Fitting a minibinder to a class I and II aminotransferase

The problem at this site is to cover a patch of nonpolar side chains while satisfying the backbone groups that run through it and accommodating the charges around its edge. The target is a class I and II aminotransferase from Gammaproteobacteria, and the binder is a 73-residue minibinder. All structures and binding effects here are inferred by computation, not measured.

Target sequence: MDRRSDLLRLSNEVVRPFYQRRVGETIALIRRYLSPEQCLIHKPEGAIFLWLWFKDLPITTELLYQRLKKRGVLMVPGHYFFPGLEQDWPHAHQCLRMNYVPEPDKIERGIAILAEEIEKAMAHG

Starting binder: SNDDLYIMFIGRYDVEAILSTAERKLSKEQYEEIIRELKEAGFDPDDIEAKGIKYSKKFVEVMEKLLDLLRNN

Predicted complex (target, then binder):
Amino acid sequence: MDRRSDLLRLSNEVVRPFYQRRVGETIALIRRYLSPEQCLIHKPEGAIFLWLWFKDLPITTELLYQRLKKRGVLMVPGHYFFPGLEQDWPHAHQCLRMNYVPEPDKIERGIAILAEEIEKAMAHG
Amino acid sequence: SNDDLYIMFIGRYDVEAILSTAERKLSKEQYEEIIRELKEAGFDPDDIEAKGIKYSKKFVEVMEKLLDLLRNN
């Protein structure tokens, strides 16, 4: 199908290079606002998103999600991506999945808000 | 009202991954309703050129409904 061939070409020539340029910029922005002790970053091989792990956070990332949403920032808690496994796996409740589609100034603003909410949670729960 | 109301770190592929979870955990009726509502909110799962999702209040409401359904099943 010409449409299937065109879709594969578009993915390889437009979509993939866009994400390759953005991932490095996004990691650099996260590192500016959050130390490795606060947030571990994983980019699964072949993925177009980042996995943020808050190992020592005293609240779940479900609660963190609710606090971020109230401030206009949306990132999905990790446990939603592991149906059937998350009940016995604390890691799933310590992670956020973060796509880096927004423009860089919006990414930075969202990361700054995330960092503030992490600091608050570490200090007061 | 304002298209920039939210800073969305949720892309098309993230929605598709959540929908895969939803297809497994929700009833067919619940899943089809969510699909309908997402399309009405401007998410089209067949549009591979969409680099971001329109950041409407309706889209956020549908995503919250979806996550709530997943929490309760």

The binder's loop from Tyr6 to Ile10 makes backbone hydrogen bonds with target Gly72, Leu74 and Asn99. Its first helix lies across target Phe81 and Pro83, and its third helix meets target Tyr65, Lys69 and Tyr80. Every edit is to the binder, and each mutant is built on and compared with the best design so far.

With Glu64Ile applied, predicted binding is greatly enhanced. In the third helix, Glu64 hydrogen-bonds to target Tyr65 and forms a salt bridge with target Lys69. Isoleucine gives up both to rest against target Lys69 and Leu74, while binder Asp68 takes over the salt bridge. The position seems better suited to covering the leucine and the lysine's hydrocarbon stem than to carrying a charge. The edit is kept.

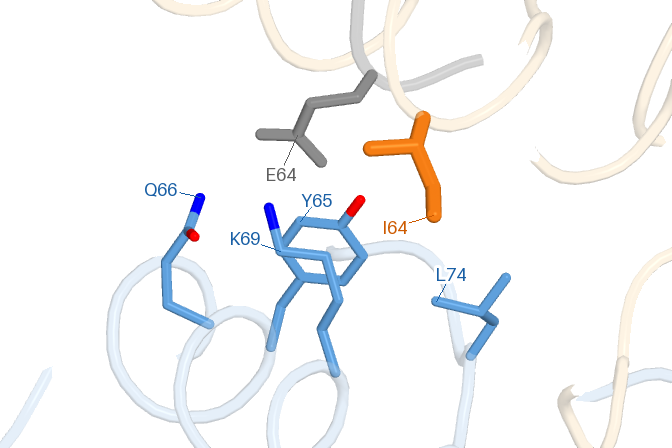
Glu64Ile, with the old side chain in gray, the new one in orange, and target Tyr65, Gln66, Lys69 and Leu74 in blue. In every panel, a dashed line is a polar contact in that particular model; only those that persist from model to model count as bonds in the text.

When you put Tyr6Pro into the binder, predicted affinity rises. Proline retains this loop position's contacts with target Gly72 and Leu74 but no longer reaches target Lys69, and the Asp68 salt bridge also goes. Proline restricts the backbone, so it may help hold the loop in its binding shape. This edit carries forward too.

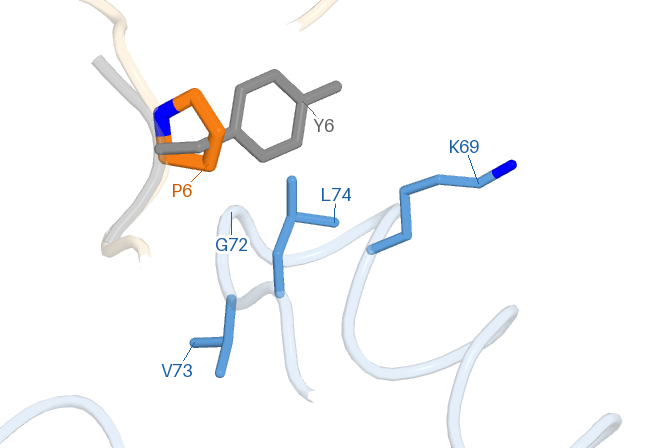
Tyr6Pro beside target Lys69, Gly72, Val73 and Leu74.

The Leu67Arg mutant's affinity is estimated to be far lower than that of the best design so far. Leu67, in the third helix, lies against target Tyr65 and Tyr80. With arginine, the binder cannot be placed reliably, so there are no new contacts to read. A long, charged side chain probably suits that aromatic surface poorly.

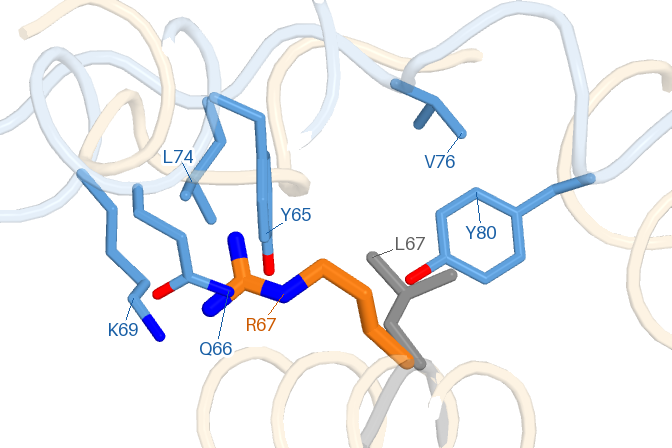
Leu67Arg laid onto the earlier design's pose, near target Tyr65, Val76 and Tyr80.

Now, when it comes to Phe9Met, modelled binding gets worse. Phe9 reaches from the loop into a pocket lined by target Val73, Met75, Met98, Pro102, Ile107 and Gly110. Methionine preserves the backbone hydrogen bonds to target Leu74 and Asn99 but loses target Val73. A flexible chain likely fills this space less well than a flat ring.

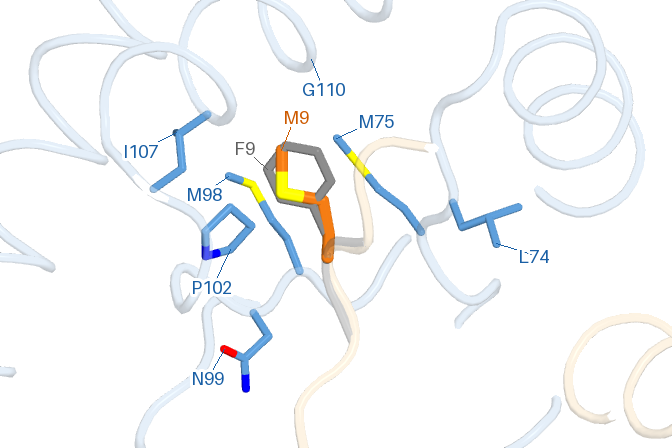
Phe9Met among target Met75, Met98, Pro102 and Ile107.

The interface after Ile10Tyr is predicted to be much less stable. Ile10, in the loop, touches target Val76, and tyrosine adds target Leu74. Meanwhile, binder Met8 loses that leucine and binder Asp14 sits less closely against target Asn99. The larger ring may gain its contact by unsettling its neighbors.

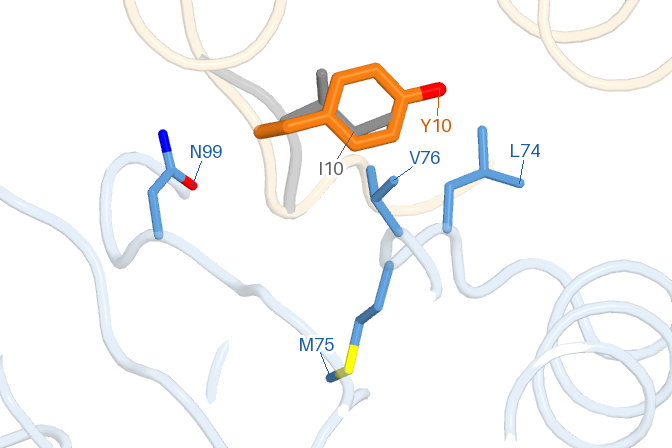
Ile10Tyr near target Leu74, Met75, Val76 and Asn99.

With Phe59Leu and Leu70Ile applied together, binding is expected to improve. Both are in the third helix, where position 59 has no consistent target contact and position 70 touches target Tyr80, before and after. Elsewhere, binder Thr21, Ile64 and Leu67 pick up contacts with target Tyr80, Leu74 and Val76, respectively. The helices may settle more closely, though neither edit can be credited alone. Both are kept.

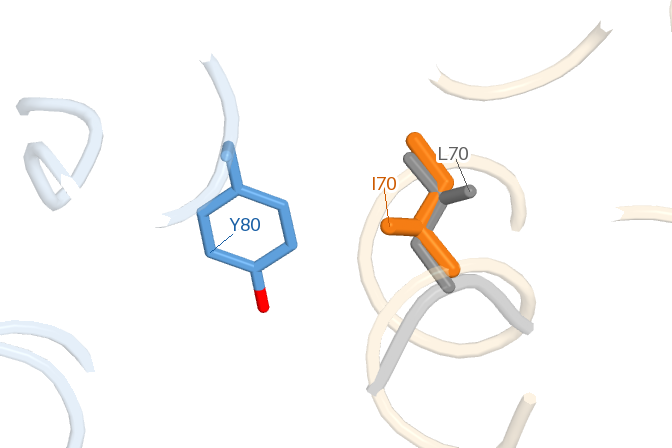
Leu70Ile next to target Tyr80.

When you put Glu49Asp into the binder, computed affinity holds about level. Neither acid at this loop position engages the target consistently, so shortening the side chain probably matters little. The edit is not kept.

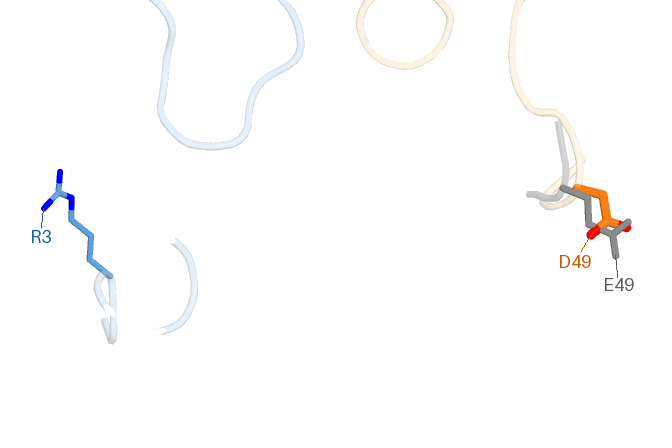
Glu49Asp shown with target Arg3.

The mutant combining Phe9Trp and Glu49Asp has a far lower estimated affinity than the best design so far. Of the pocket lining, tryptophan touches only target Pro102, and its backbone bond to target Leu74 is gone. Position 49 still makes no lasting contact. Since Glu49Asp alone is about neutral, suspicion falls on the bulky indole.

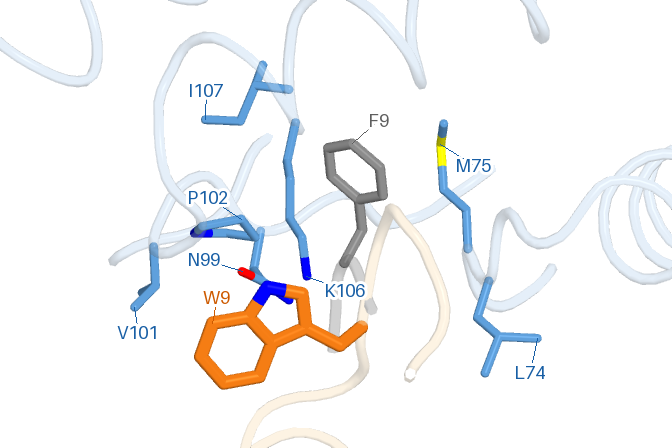
Phe9Trp with target Leu74, Asn99, Pro102 and Ile107.

Introducing Phe9Ile sharply decreases predicted affinity. Isoleucine still meets target Met75 and Met98, but loses target Val73, Pro102, Ile107 and Gly110, along with the backbone bond to target Asn99. A short side chain that branches beside the backbone apparently cannot span the pocket.

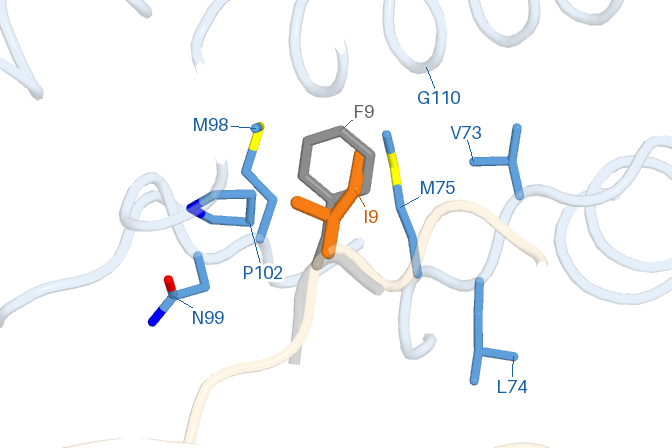
Phe9Ile among target Val73, Met75, Met98 and Asn99.

As for Pro6Leu with Thr21Phe, modelled binding gets much worse, and no dependable bound arrangement emerges. The pair removes the proline beside target Gly72 and Leu74, plus a first-helix threonine that hydrogen-bonds to the backbone of target Tyr80 and touches target Pro83. A looser loop, a crowded helix or both could be responsible.

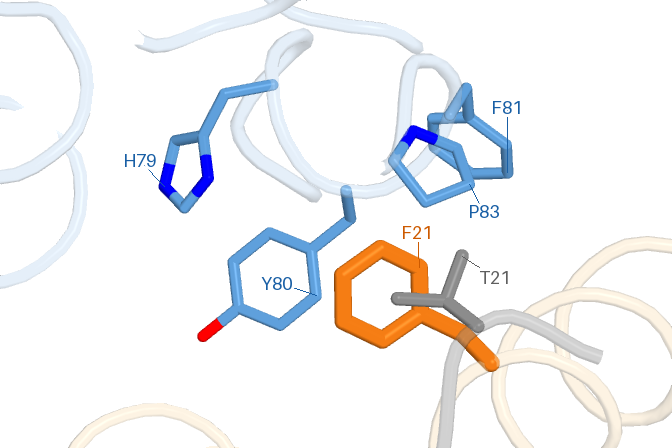
Thr21Phe near target His79, Tyr80, Phe81 and Pro83.

The interface after Lys25Met is predicted to be about as stable as before. This first-helix position keeps its contact with target Pro83 and loses its salt bridge to target Glu86. Exposed charge pairs compete with water and often contribute little, which may be the case here. Lys25 stays.

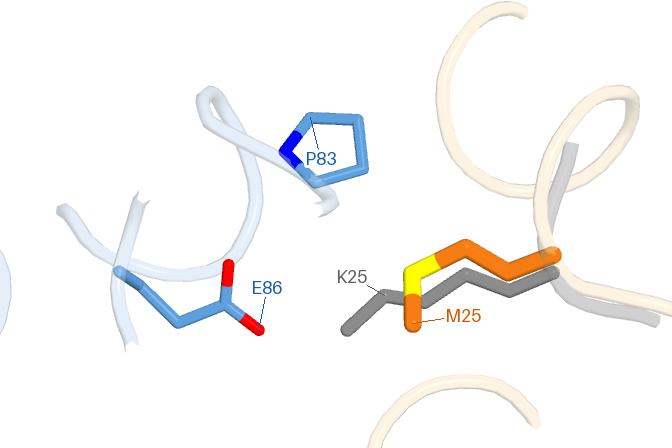
Lys25Met beside target Pro83 and Glu86.

With Phe9Leu and Ile64Phe applied, predicted binding is reduced. Leucine retains the backbone bonds and most of the pocket but, like methionine, misses target Val73. Phe64 adds target Tyr65 to the contacts isoleucine makes. Losing the ring at position 9 is a plausible cause, but the two effects cannot be separated.

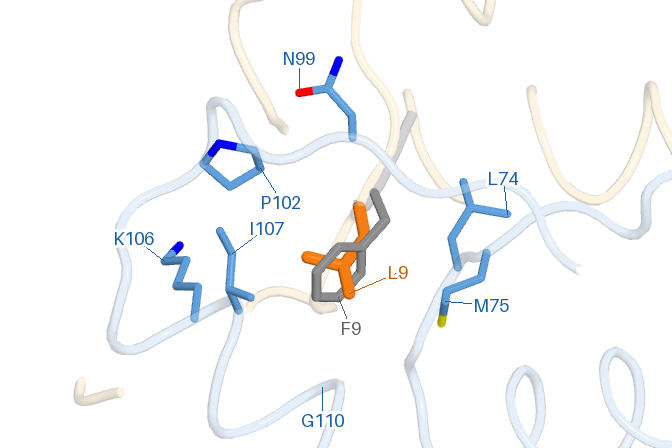
Phe9Leu among target Met75, Pro102, Ile107 and Gly110.

When you put Ile10Asn into the binder, computed affinity falls steeply. The complex can no longer be modelled with confidence, so any explanation rests on the old contact. Asparagine would bring a polar amide to target Val76, whose side chain offers no hydrogen bond to replace those made with water.

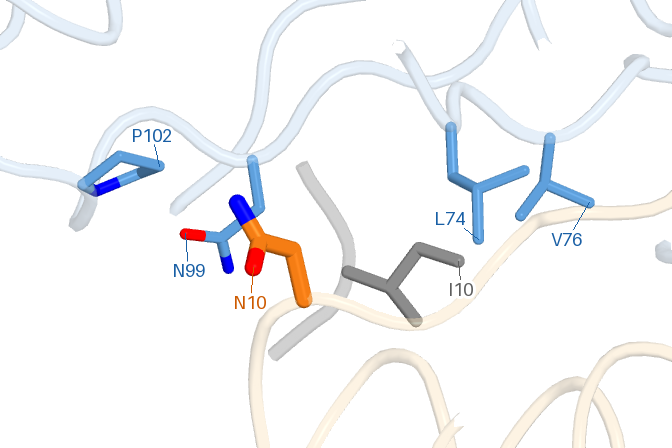
Ile10Asn laid onto the earlier design's pose, with target Leu74, Val76, Asn99 and Pro102.

The Ile70Phe mutant's affinity is estimated to be lower than that of the best design so far. Either residue touches target Tyr80, but with phenylalanine, binder Arg71 loses that tyrosine and its salt bridge to target Glu62. The ring may displace the arginine, and new polar contacts from binder Asp68 to target Tyr65 and Lys69 apparently do not compensate.

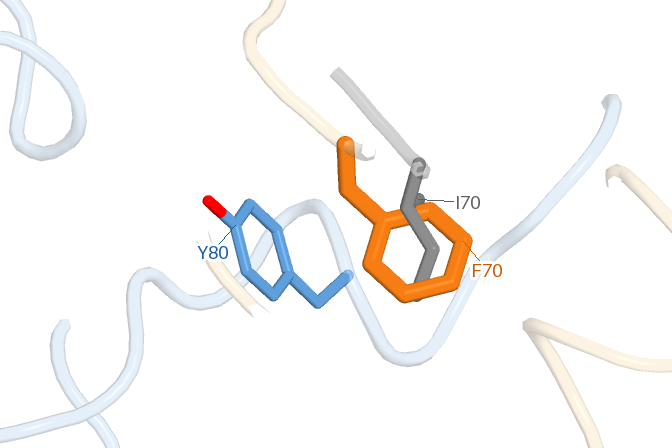
Ile70Phe next to target Tyr80.

Introducing Ile7Val decreases predicted affinity. The loop's backbone bonds to target Gly72 and Leu74 survive, as do contacts with target Pro102 and Lys106, but valine falls short of target Arg109. Isoleucine's extra carbon seems to provide useful reach.

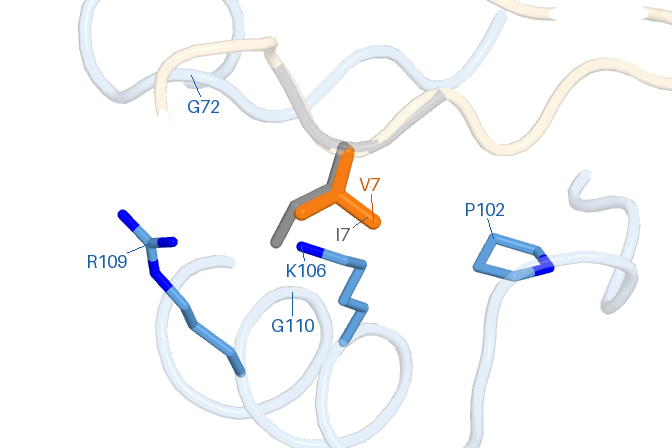
Ile7Val near target Gly72, Pro102, Lys106 and Arg109.

When it comes to Ile10Val, modelled binding stays about where it is. Isoleucine rests on target Val76, whereas valine only grazes it and target Leu74, Asn99 and Val101. Taken with tyrosine and asparagine, this suggests that being compact and nonpolar matters more here than extensive contact. Ile10 is retained.

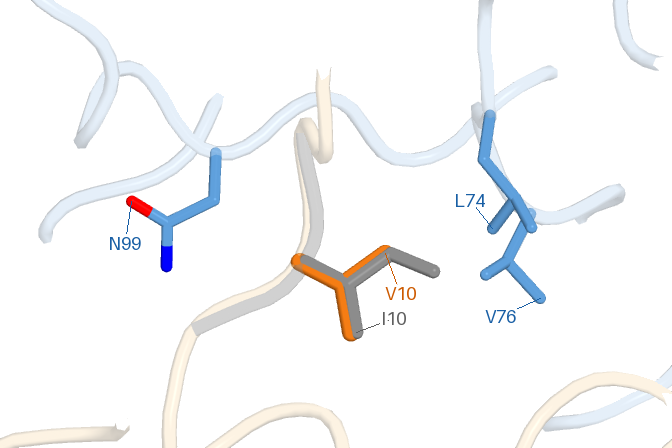
Ile10Val beside target Leu74, Val76 and Asn99.

The interface after Glu49Trp is expected to be roughly as stable as before. Even this large side chain finds no regular partner on the target, and the edit is not kept. Binder Thr21 loses its side-chain contact with target Tyr80 at no evident cost, a warning against reading too much into any one lost contact.

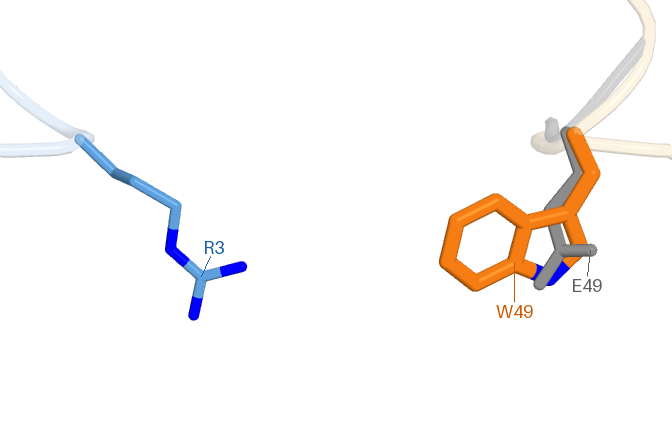
Glu49Trp shown with target Arg3.

With Phe9Trp applied alone, predicted binding is greatly reduced, so the drop does not require Glu49Asp. Here tryptophan keeps the backbone bonds and lies against target Leu74 and Ile111, while losing target Val73 and Pro102. Those contacts hardly explain so large an effect, though an oversized ring could strain the pocket.

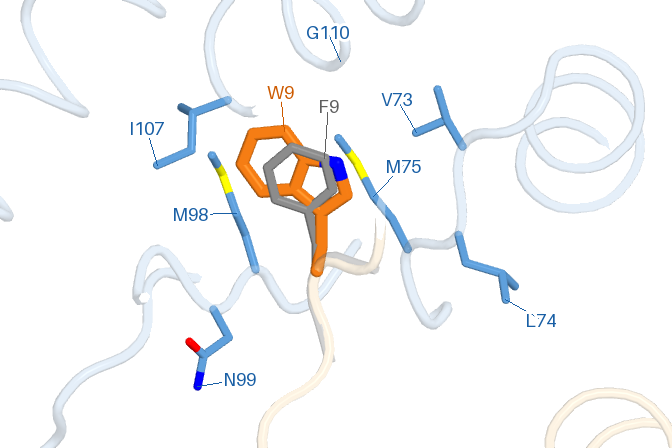
Phe9Trp among target Val73, Met75, Met98 and Ile107.

When you put Ile18Leu and Arg71Phe in together, computed affinity falls. In the first helix, Leu18 keeps target Val76 and Phe81 and adds target Tyr80. In the third, Phe71 still touches target Glu62 but cannot form the salt bridge, and it loses target Tyr80. Removing the arginine may be the cost, but neither edit is tested alone.

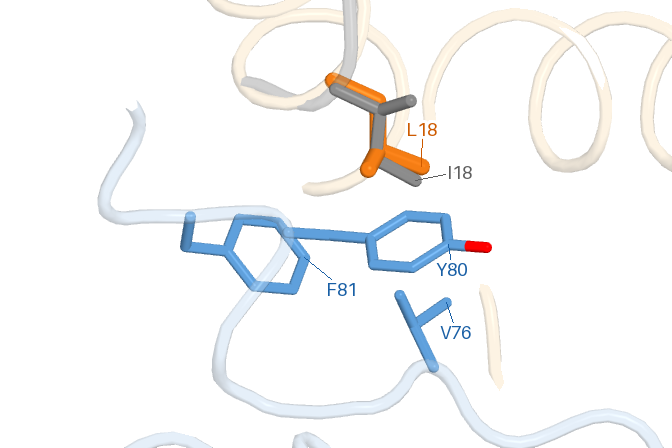
Ile18Leu near target Val76, Tyr80 and Phe81.

The best design overall carries Tyr6Pro, Phe59Leu, Glu64Ile and Leu70Ile. Its interface is modelled with confidence, and it is predicted to bind far better than the starting binder.

Final binder: SNDDLPIMFIGRYDVEAILSTAERKLSKEQYEEIIRELKEAGFDPDDIEAKGIKYSKKLVEVMIKLLDLIRNN

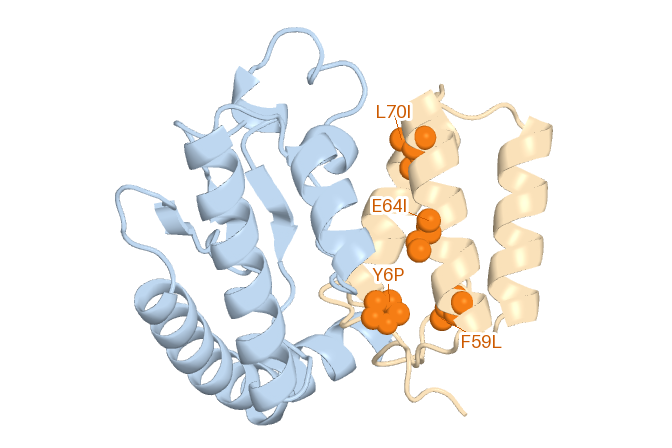
The whole final complex, with the target in pale blue, the binder in pale orange and side chains that differ from the start as orange spheres.

For this target, the predictions favor a binder loop that pairs with the backbone of target Gly72, Leu74 and Asn99 and places Phe9 in the nonpolar pocket. Shape appears to matter there, since methionine fares worse and isoleucine and tryptophan far worse. Around that anchor, they favor proline at 6, isoleucine over valine at 7, and isoleucine or valine at 10, where tyrosine and asparagine should be avoided.

On the binder's third helix, the predictions favor aliphatic side chains against target Tyr65, Leu74 and Tyr80: isoleucine over glutamate at 64, leucine over arginine at 67, and Ile70, accompanied by Leu59, over phenylalanine. Binder Thr21 and Arg71 look worth preserving for their polar contacts, although that evidence comes from paired edits. Positions 25 and 49 tolerate the edits tried, with no predicted gain.